# A minibinder against a helix and strand surface of an AsnC family regulator

The site on this AsnC family transcriptional regulator from Actinomycetes poses a mixed chemical problem. A helix bearing aliphatic, aromatic and acidic side chains lies beside a strand with exposed backbone groups, so a binder has to cover nonpolar surface while accommodating polar atoms that would otherwise face water.

Target sequence: MQARMSRWDEQKVLAPVDRCVAPRDLGYPLQAFVTAVVDQHRLEEVIDHLRDIAEVTEVVGISGAADLHIGVVAVDADDLYRVAGLILAVPGIERTTVSVAMRDAIPYRTRPLLERIAGEAG

Starting minibinder, 85 residues: SGIADELWEIFQELAEKTKGKLDKLLEFGKGDFEEYKEKKNRKEAVQKLNFVLDILYGLVDPENEEEAEKLYEKAKKLIEKLANQ

Computed backbone of the complex, before any changes:
Amino acid sequence: MQARMSRWDEQKVLAPVDRCVAPRDLGYPLQAFVTAVVDQHRLEEVIDHLRDIAEVTEVVGISGAADLHIGVVAVDADDLYRVAGLILAVPGIERTTVSVAMRDAIPYRTRPLLERIAGEAG
Amino acid sequence: SGIADELWEIFQELAEKTKGKLDKLLEFGKGDFEEYKEKKNRKEAVQKLNFVLDILYGLVDPENEEEAEKLYEKAKKLIEKLANQ
């Protein structure tokens, strides 16, 4: 047996891969977006609570102040209902709207911009 | 009430236009209708009815989208009426 543990350091096997792993591959094939209206005075408290929900993949403040765009993943429709309920229960969230993602037409990416910059075409 | 019964019928029609088995989701929605009728946490119940509607609509089979849109808009108006009672 000639396993070399030192090769792991050179390959950066432990490097973060969050953006490289699709939620579908983790067993979460259903994706949704929750738009929330929040109490302005409790915005940071709301964000802290949302951080504790594992199914929340991102939270983005959107123009129009106090409105949040919340990315959510779930294993099925029943699971999505549960997660939406957890979000609604966060103190400071006044109402929510759920939109189920039907198709991931263009997944998150930056390669076309990197290629533009590297090719000096732009 | 007649508005609640009409809304429940729309939920069932939307579920029939999906590819999935949504029996459990519909059972959640029925619970929310009962919570609204019993006047327990009516504001929360109304928001949860919107959850069920939005999930059902989002899971509609694409070939049924036009019919489902009409049902969705009608359901949104009914929920709004319930919220204002």

All structures and binding changes described here are computed predictions, not experimental observations. Each mutant is made from the best design so far, called the parent sequence, and compared with it. At the start, binder helix 2 meets target D78 and Y81, while helix 3 spans the target's helix and strand.

## Helix 3 and the target strand

In the presence of E44W/F51Y, predicted binding to the target appears greatly enhanced. Binder E44 only grazes target L88, whereas W44 rests against it. Binder Y51 keeps the phenylalanine's contacts with target A84, L88, T96 and V98, gives up Y81, and adds hydrogen bonds to T96 and the A84 backbone. Binder L59 also reaches target A77. Better cover of the leucine and a well-paired hydroxyl are both plausible causes, but their effects cannot be separated. Both substitutions enter the parent sequence.

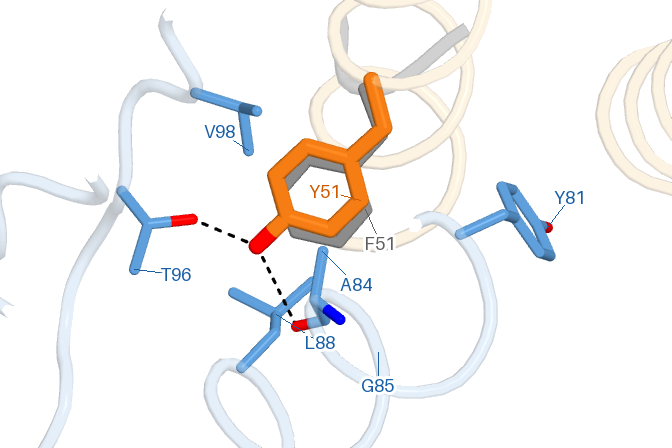
Binder F51Y, with the old side chain in gray, the new one in orange, and target Y81, A84, G85, L88, T96 and V98 in blue. Here and below, any dashes link polar atoms that lie close in one sampled model; some don't hold up in repeat predictions, and the text doesn't count them.

Within the binder, the D54E change increases its predicted affinity for the target. In the parent sequence, D54 only skims target T97, V98 and V100. Glutamate carries the same charge one methylene farther out and settles against V98, which suggests that reach matters here. Binder Y57 and L59 also gain contacts with target M102 and L30, respectively. E54 is carried forward.

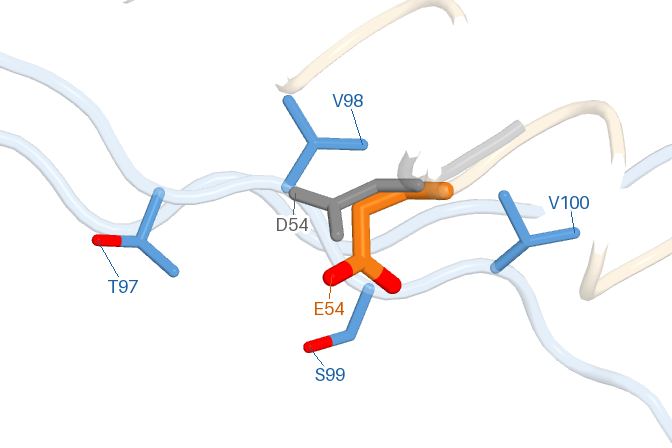
Binder D54E beside target T97, V98, S99 and V100.

In the K43R mutant, modelled recognition of the target is essentially intact. Binder K43 lies at the fringe of target E94, while the arginine comes close to the similarly positive target R95. That pairing offers no attraction, yet it has no evident cost. The parent sequence keeps K43.

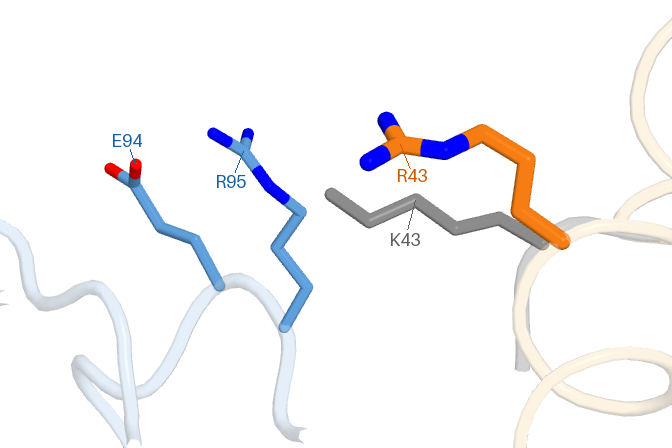
Binder K43R with target E94 and R95.

## Helix 2 and the nearby loop

Per the model, D32E probably lowers affinity for the target. Either acid hydrogen bonds to target Y81, and the mutant even adds packing from binder K48 and Y51 onto that tyrosine, so the contacts do not explain the decline. A more flexible side chain may simply pay more to make the same bond. D32 stays.

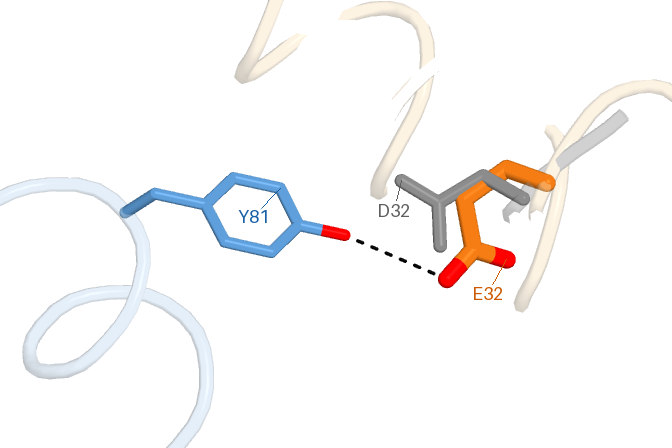
Binder D32E with target Y81.

In the presence of F28I, computed binding appears about the same. Binder F28 lies against target D78 and Y81, and the smaller isoleucine retains only Y81, which binder K48 and Y51 now also touch. An aromatic ring therefore seems dispensable at binder position 28. The substitution is not adopted.

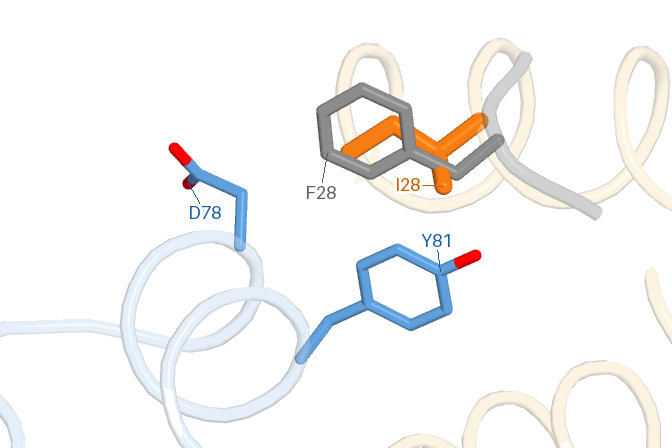
Binder F28I with target D78 and Y81.

Within the binder, the L22Y change decreases its expected affinity. This loop leucine hardly reaches target A77, whereas tyrosine makes fuller contact. Elsewhere, binder Y57 loses target M102. Fitting the larger ring may shift the binder enough to outweigh the local gain, and L22 is retained.

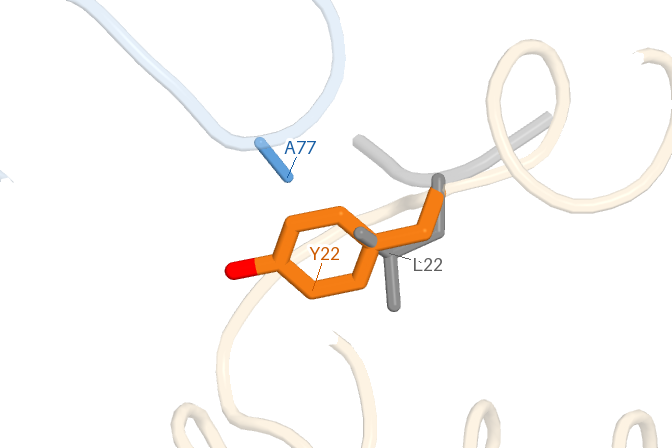
Binder L22Y next to target A77.

## Around target A77 and D78

In the N50E/I55L/L59F mutant, predicted recognition of the target is far poorer. In the parent sequence, binder I55 nestles against target A77, L80 and Y81, binder L59 meets target L30 and A77, and binder N50 has no stable partner. The mutant cannot be placed on the target with confidence, so there are no new contacts to interpret. Reshaping two neighbouring nonpolar side chains may spoil a close fit, although the added charge could also contribute. None of the three is kept.

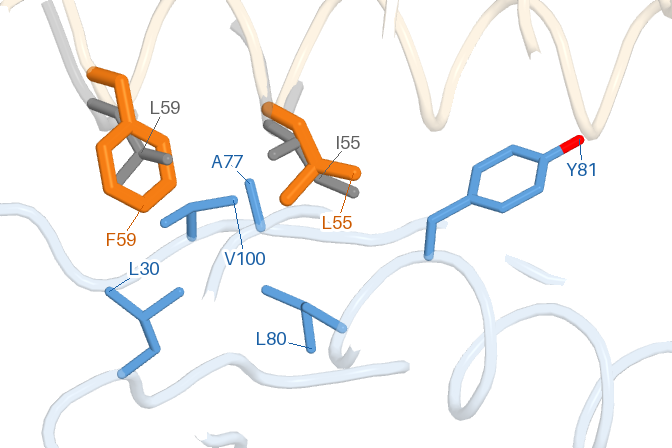
Binder I55L and L59F with target L30, A77, L80, Y81 and V100.

Per the model, K24R/Y57I probably weakens affinity for the target. Binder R24 leans on target D78 just as the lysine does, while binder I57 scarcely reaches target M102, which the tyrosine covers. The shorter side chain at 57 is the more visible suspect, but neither substitution is tested alone. The parent sequence stands.

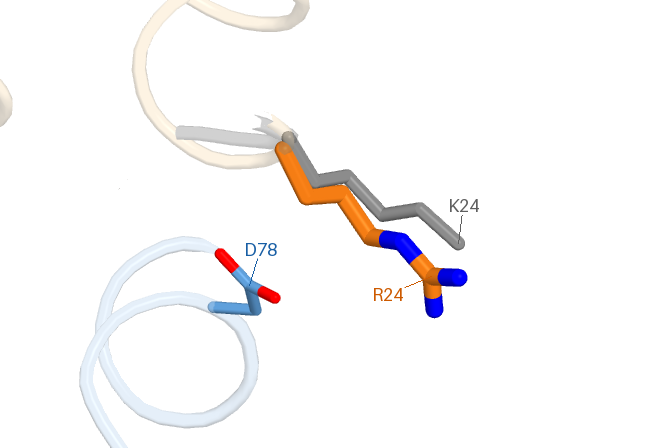
Binder K24R with target D78.

In the presence of L25R/N50Y, modelled binding appears diminished. Binder L25 packs against target Y81 and uses its backbone to hydrogen bond with target D78. Arginine holds neither contact, and binder position 50 remains unengaged as tyrosine. Binder K24 and Y57 also lose target D78 and M102, respectively. New packing by binder K48 and Y51 on the target helix apparently fails to make up for these losses, and the pair is dropped.

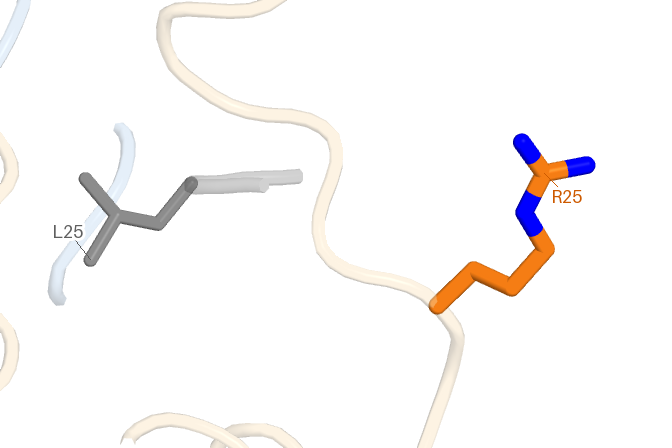
Binder L25R, with the old binder laid onto the new pose and no target residue near enough to draw.

Within the binder, the F28R change increases its computed affinity. Arginine preserves the packing against target Y81 and turns a simple contact with target D78 into a salt bridge. Its long stem and charged tip suit a ring that sits beside an acid. Binder D32, K48 and Y51 gain packing against target Y81, while binder L25 loses its backbone hydrogen bond and binder Y57 slips away from target M102. Because the K48 and Y51 contacts also arise in the neutral F28I mutant, the salt bridge is the likelier source of improvement. R28 joins the parent sequence.

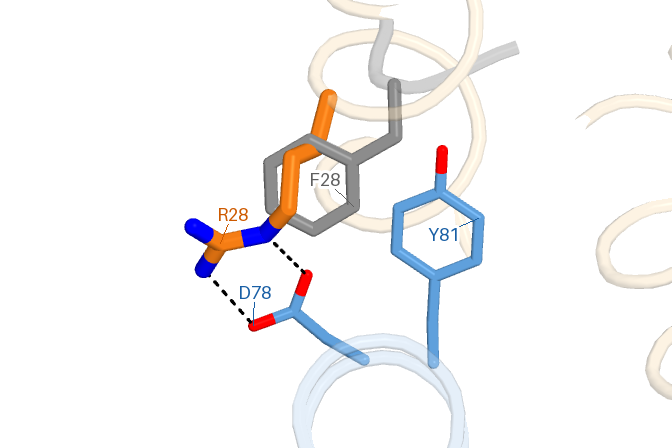
Binder F28R with target D78 and Y81.

## The flanks of the interface

In the K24Y/Y57D mutant, recognition is predicted to be much poorer. Binder Y24 still touches target D78 but no longer offers it a positive charge. Binder D57 loses even the tyrosine's faint contact with target M102, and binder L59 leaves target A77. These modest contact changes do not fully explain so large a drop, though the shift toward negative charge may play a part. Neither substitution is retained.

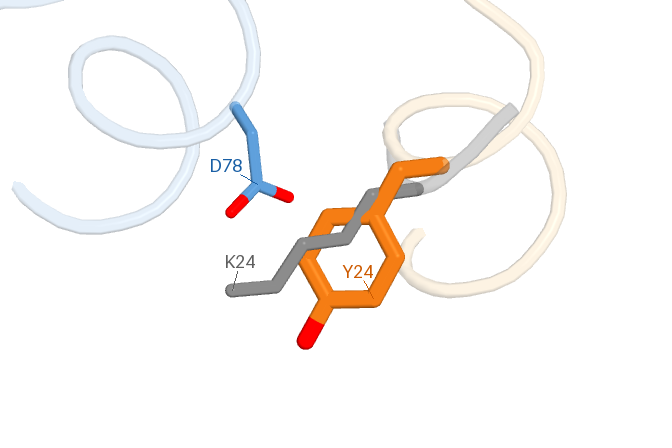
Binder K24Y with target D78.

Per the model, G58N probably lowers affinity. Asparagine packs against target V100 and M102, which the glycine only brushes, but binder E54 loses target V98 and binder L59 loses target A77. A side chain here may act as a wedge that holds helix 3 away from its other partners. G58 stays.

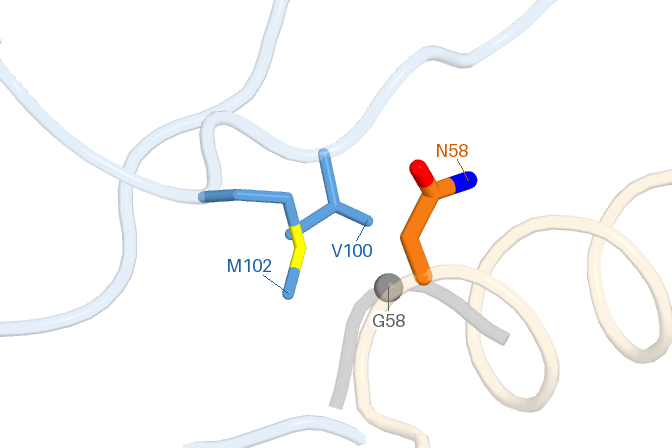
Binder G58N with target V100 and M102.

In the presence of W44K, predicted binding appears largely unaffected. Lysine lies against target L88 as tryptophan does, presumably through its methylenes, so the large indole seems unnecessary for this contact. The parent sequence keeps W44.

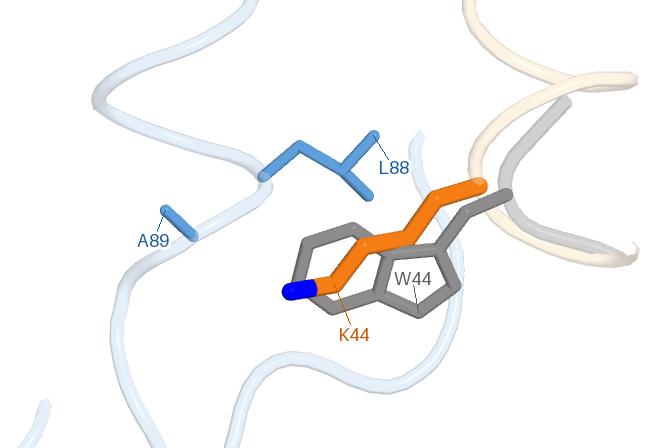
Binder W44K with target L88 and A89.

## Between the target helix and strand

Within the binder, the I55E change sharply decreases its predicted affinity. Binder I55 sits against target A77, L80 and Y81, and with glutamate no reliable bound arrangement emerges. The likely reason is the cost of stripping water from a carboxylate in nonpolar surroundings. Unlike the earlier triple mutant, this one isolates the sensitivity of position 55, which remains isoleucine.

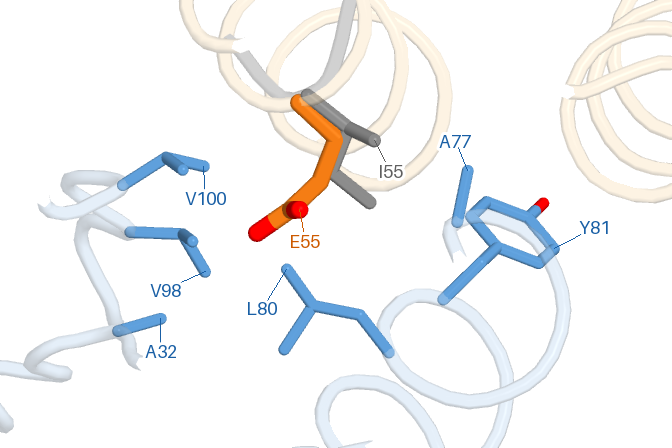
Binder I55E, laid onto the earlier design's pose, with target A32, A77, L80, Y81, V98 and V100.

In the K17Y/W44L/Y51I mutant, modelled recognition of the target is better. Binder position 17, on helix 1, makes no lasting target contact before or after, and binder L44 maintains the contact with target L88. Binder I51 keeps the tyrosine's packing against target Y81, A84, L88 and V98 but cannot hydrogen bond to T96. Binder Q47 also loses its hydrogen bonds to target T96 and its contact with R95.

In exchange, binder E54 gains packing against target T97 and a hydrogen bond to the V98 backbone. Smaller nonpolar side chains may let helix 3 settle differently along the strand, though no single substitution can take the credit. All three are carried forward.

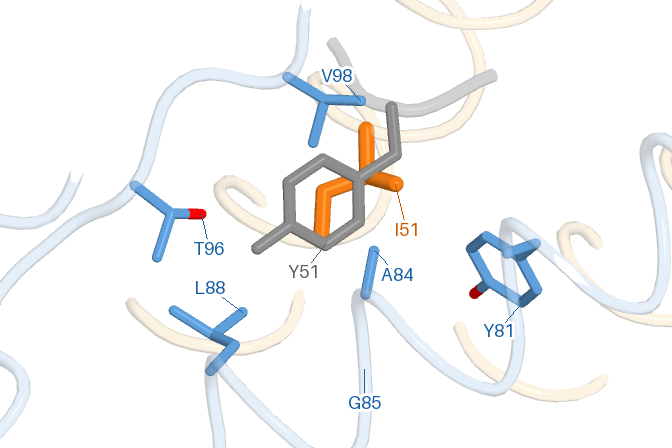
Binder Y51I with target Y81, A84, G85, L88, T96 and V98.

Per the model, K43S/I51F/E54D probably reduces affinity. Binder S43 gives up a marginal contact with target E94, and binder F51 touches the same residues as isoleucine. Binder D54 only skirts the strand, losing the packing against target T97 and V98 and the backbone hydrogen bond, although binder Q47 regains its bond to the target T96 backbone. The shorter acid is a reasonable suspect given the earlier D54E result, but the other substitutions may contribute. The parent sequence is unchanged.

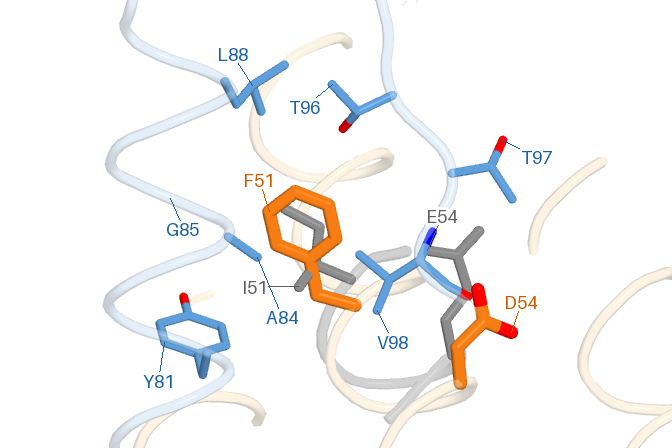
Binder I51F and E54D with target Y81, A84, L88, T96, T97 and V98.

In the presence of Q47V/L59M, computed binding appears diminished. Binder V47 still meets target L88 but lacks the amide that hydrogen bonds to the target E94 backbone. Binder M59 firms up a weak contact with target L30, and binder E65 reaches target M102, yet binder D32, K48 and I51 all stop packing against target Y81. Gains at the edge seem not to repay the lost bond and the looser hold on that tyrosine. Neither substitution is kept.

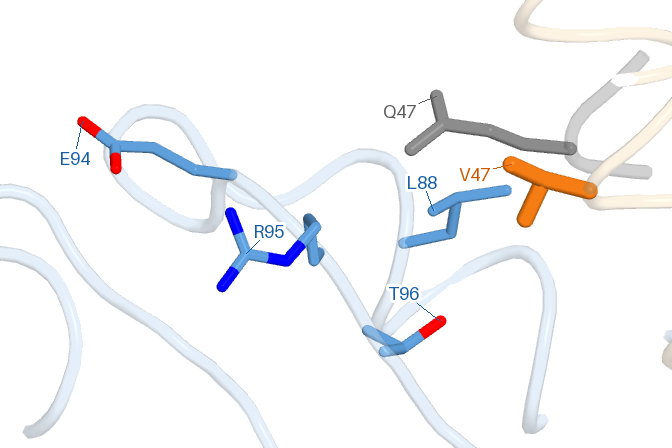
Binder Q47V with target L88, E94, R95 and T96.

## The interface as a whole

The best design is the K17Y/W44L/Y51I mutant, which differs from the start by K17Y/F28R/E44L/F51I/D54E. It is predicted to bind far better than the starting design, and its interface is modelled with confidence.

Final sequence: SGIADELWEIFQELAEYTKGKLDKLLERGKGDFEEYKEKKNRKLAVQKLNIVLEILYGLVDPENEEEAEKLYEKAKKLIEKLANQ

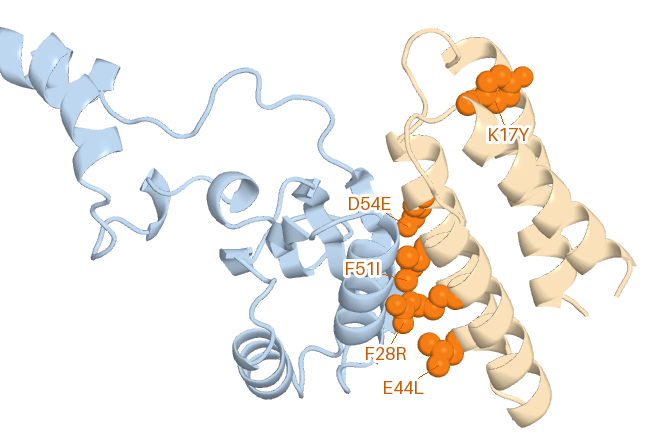
The whole final complex, with the target in pale blue, the binder in pale orange, and side chains that differ from the start as orange spheres.

The predictions favor a nonpolar centre, with binder I55 against target A77, L80 and Y81, and binder I51 against target Y81, A84, L88 and V98. Tyrosine and isoleucine at 51 both occur in improved mutants, though always alongside other substitutions. Binder position 44 is more permissive, since tryptophan, lysine and leucine can each cover target L88.

Around that centre, the predictions favor polar side chains of suitable length. On the helix side, binder R28 pairs with target D78, which binder K24 also touches. The short binder D32 hydrogen bonds to target Y81, while binder L25, R28, K48 and V52 help enclose it. On the strand side, binder Q47 and E54 reach the backbone of target E94 and V98, respectively.

The predictions argue against an acid at binder position 55, a longer acid at 32, a shorter one at 54, and added bulk such as tyrosine at 22 or asparagine at 58. On this surface, a new contact at the rim tends not to help when established contacts are lost to make it.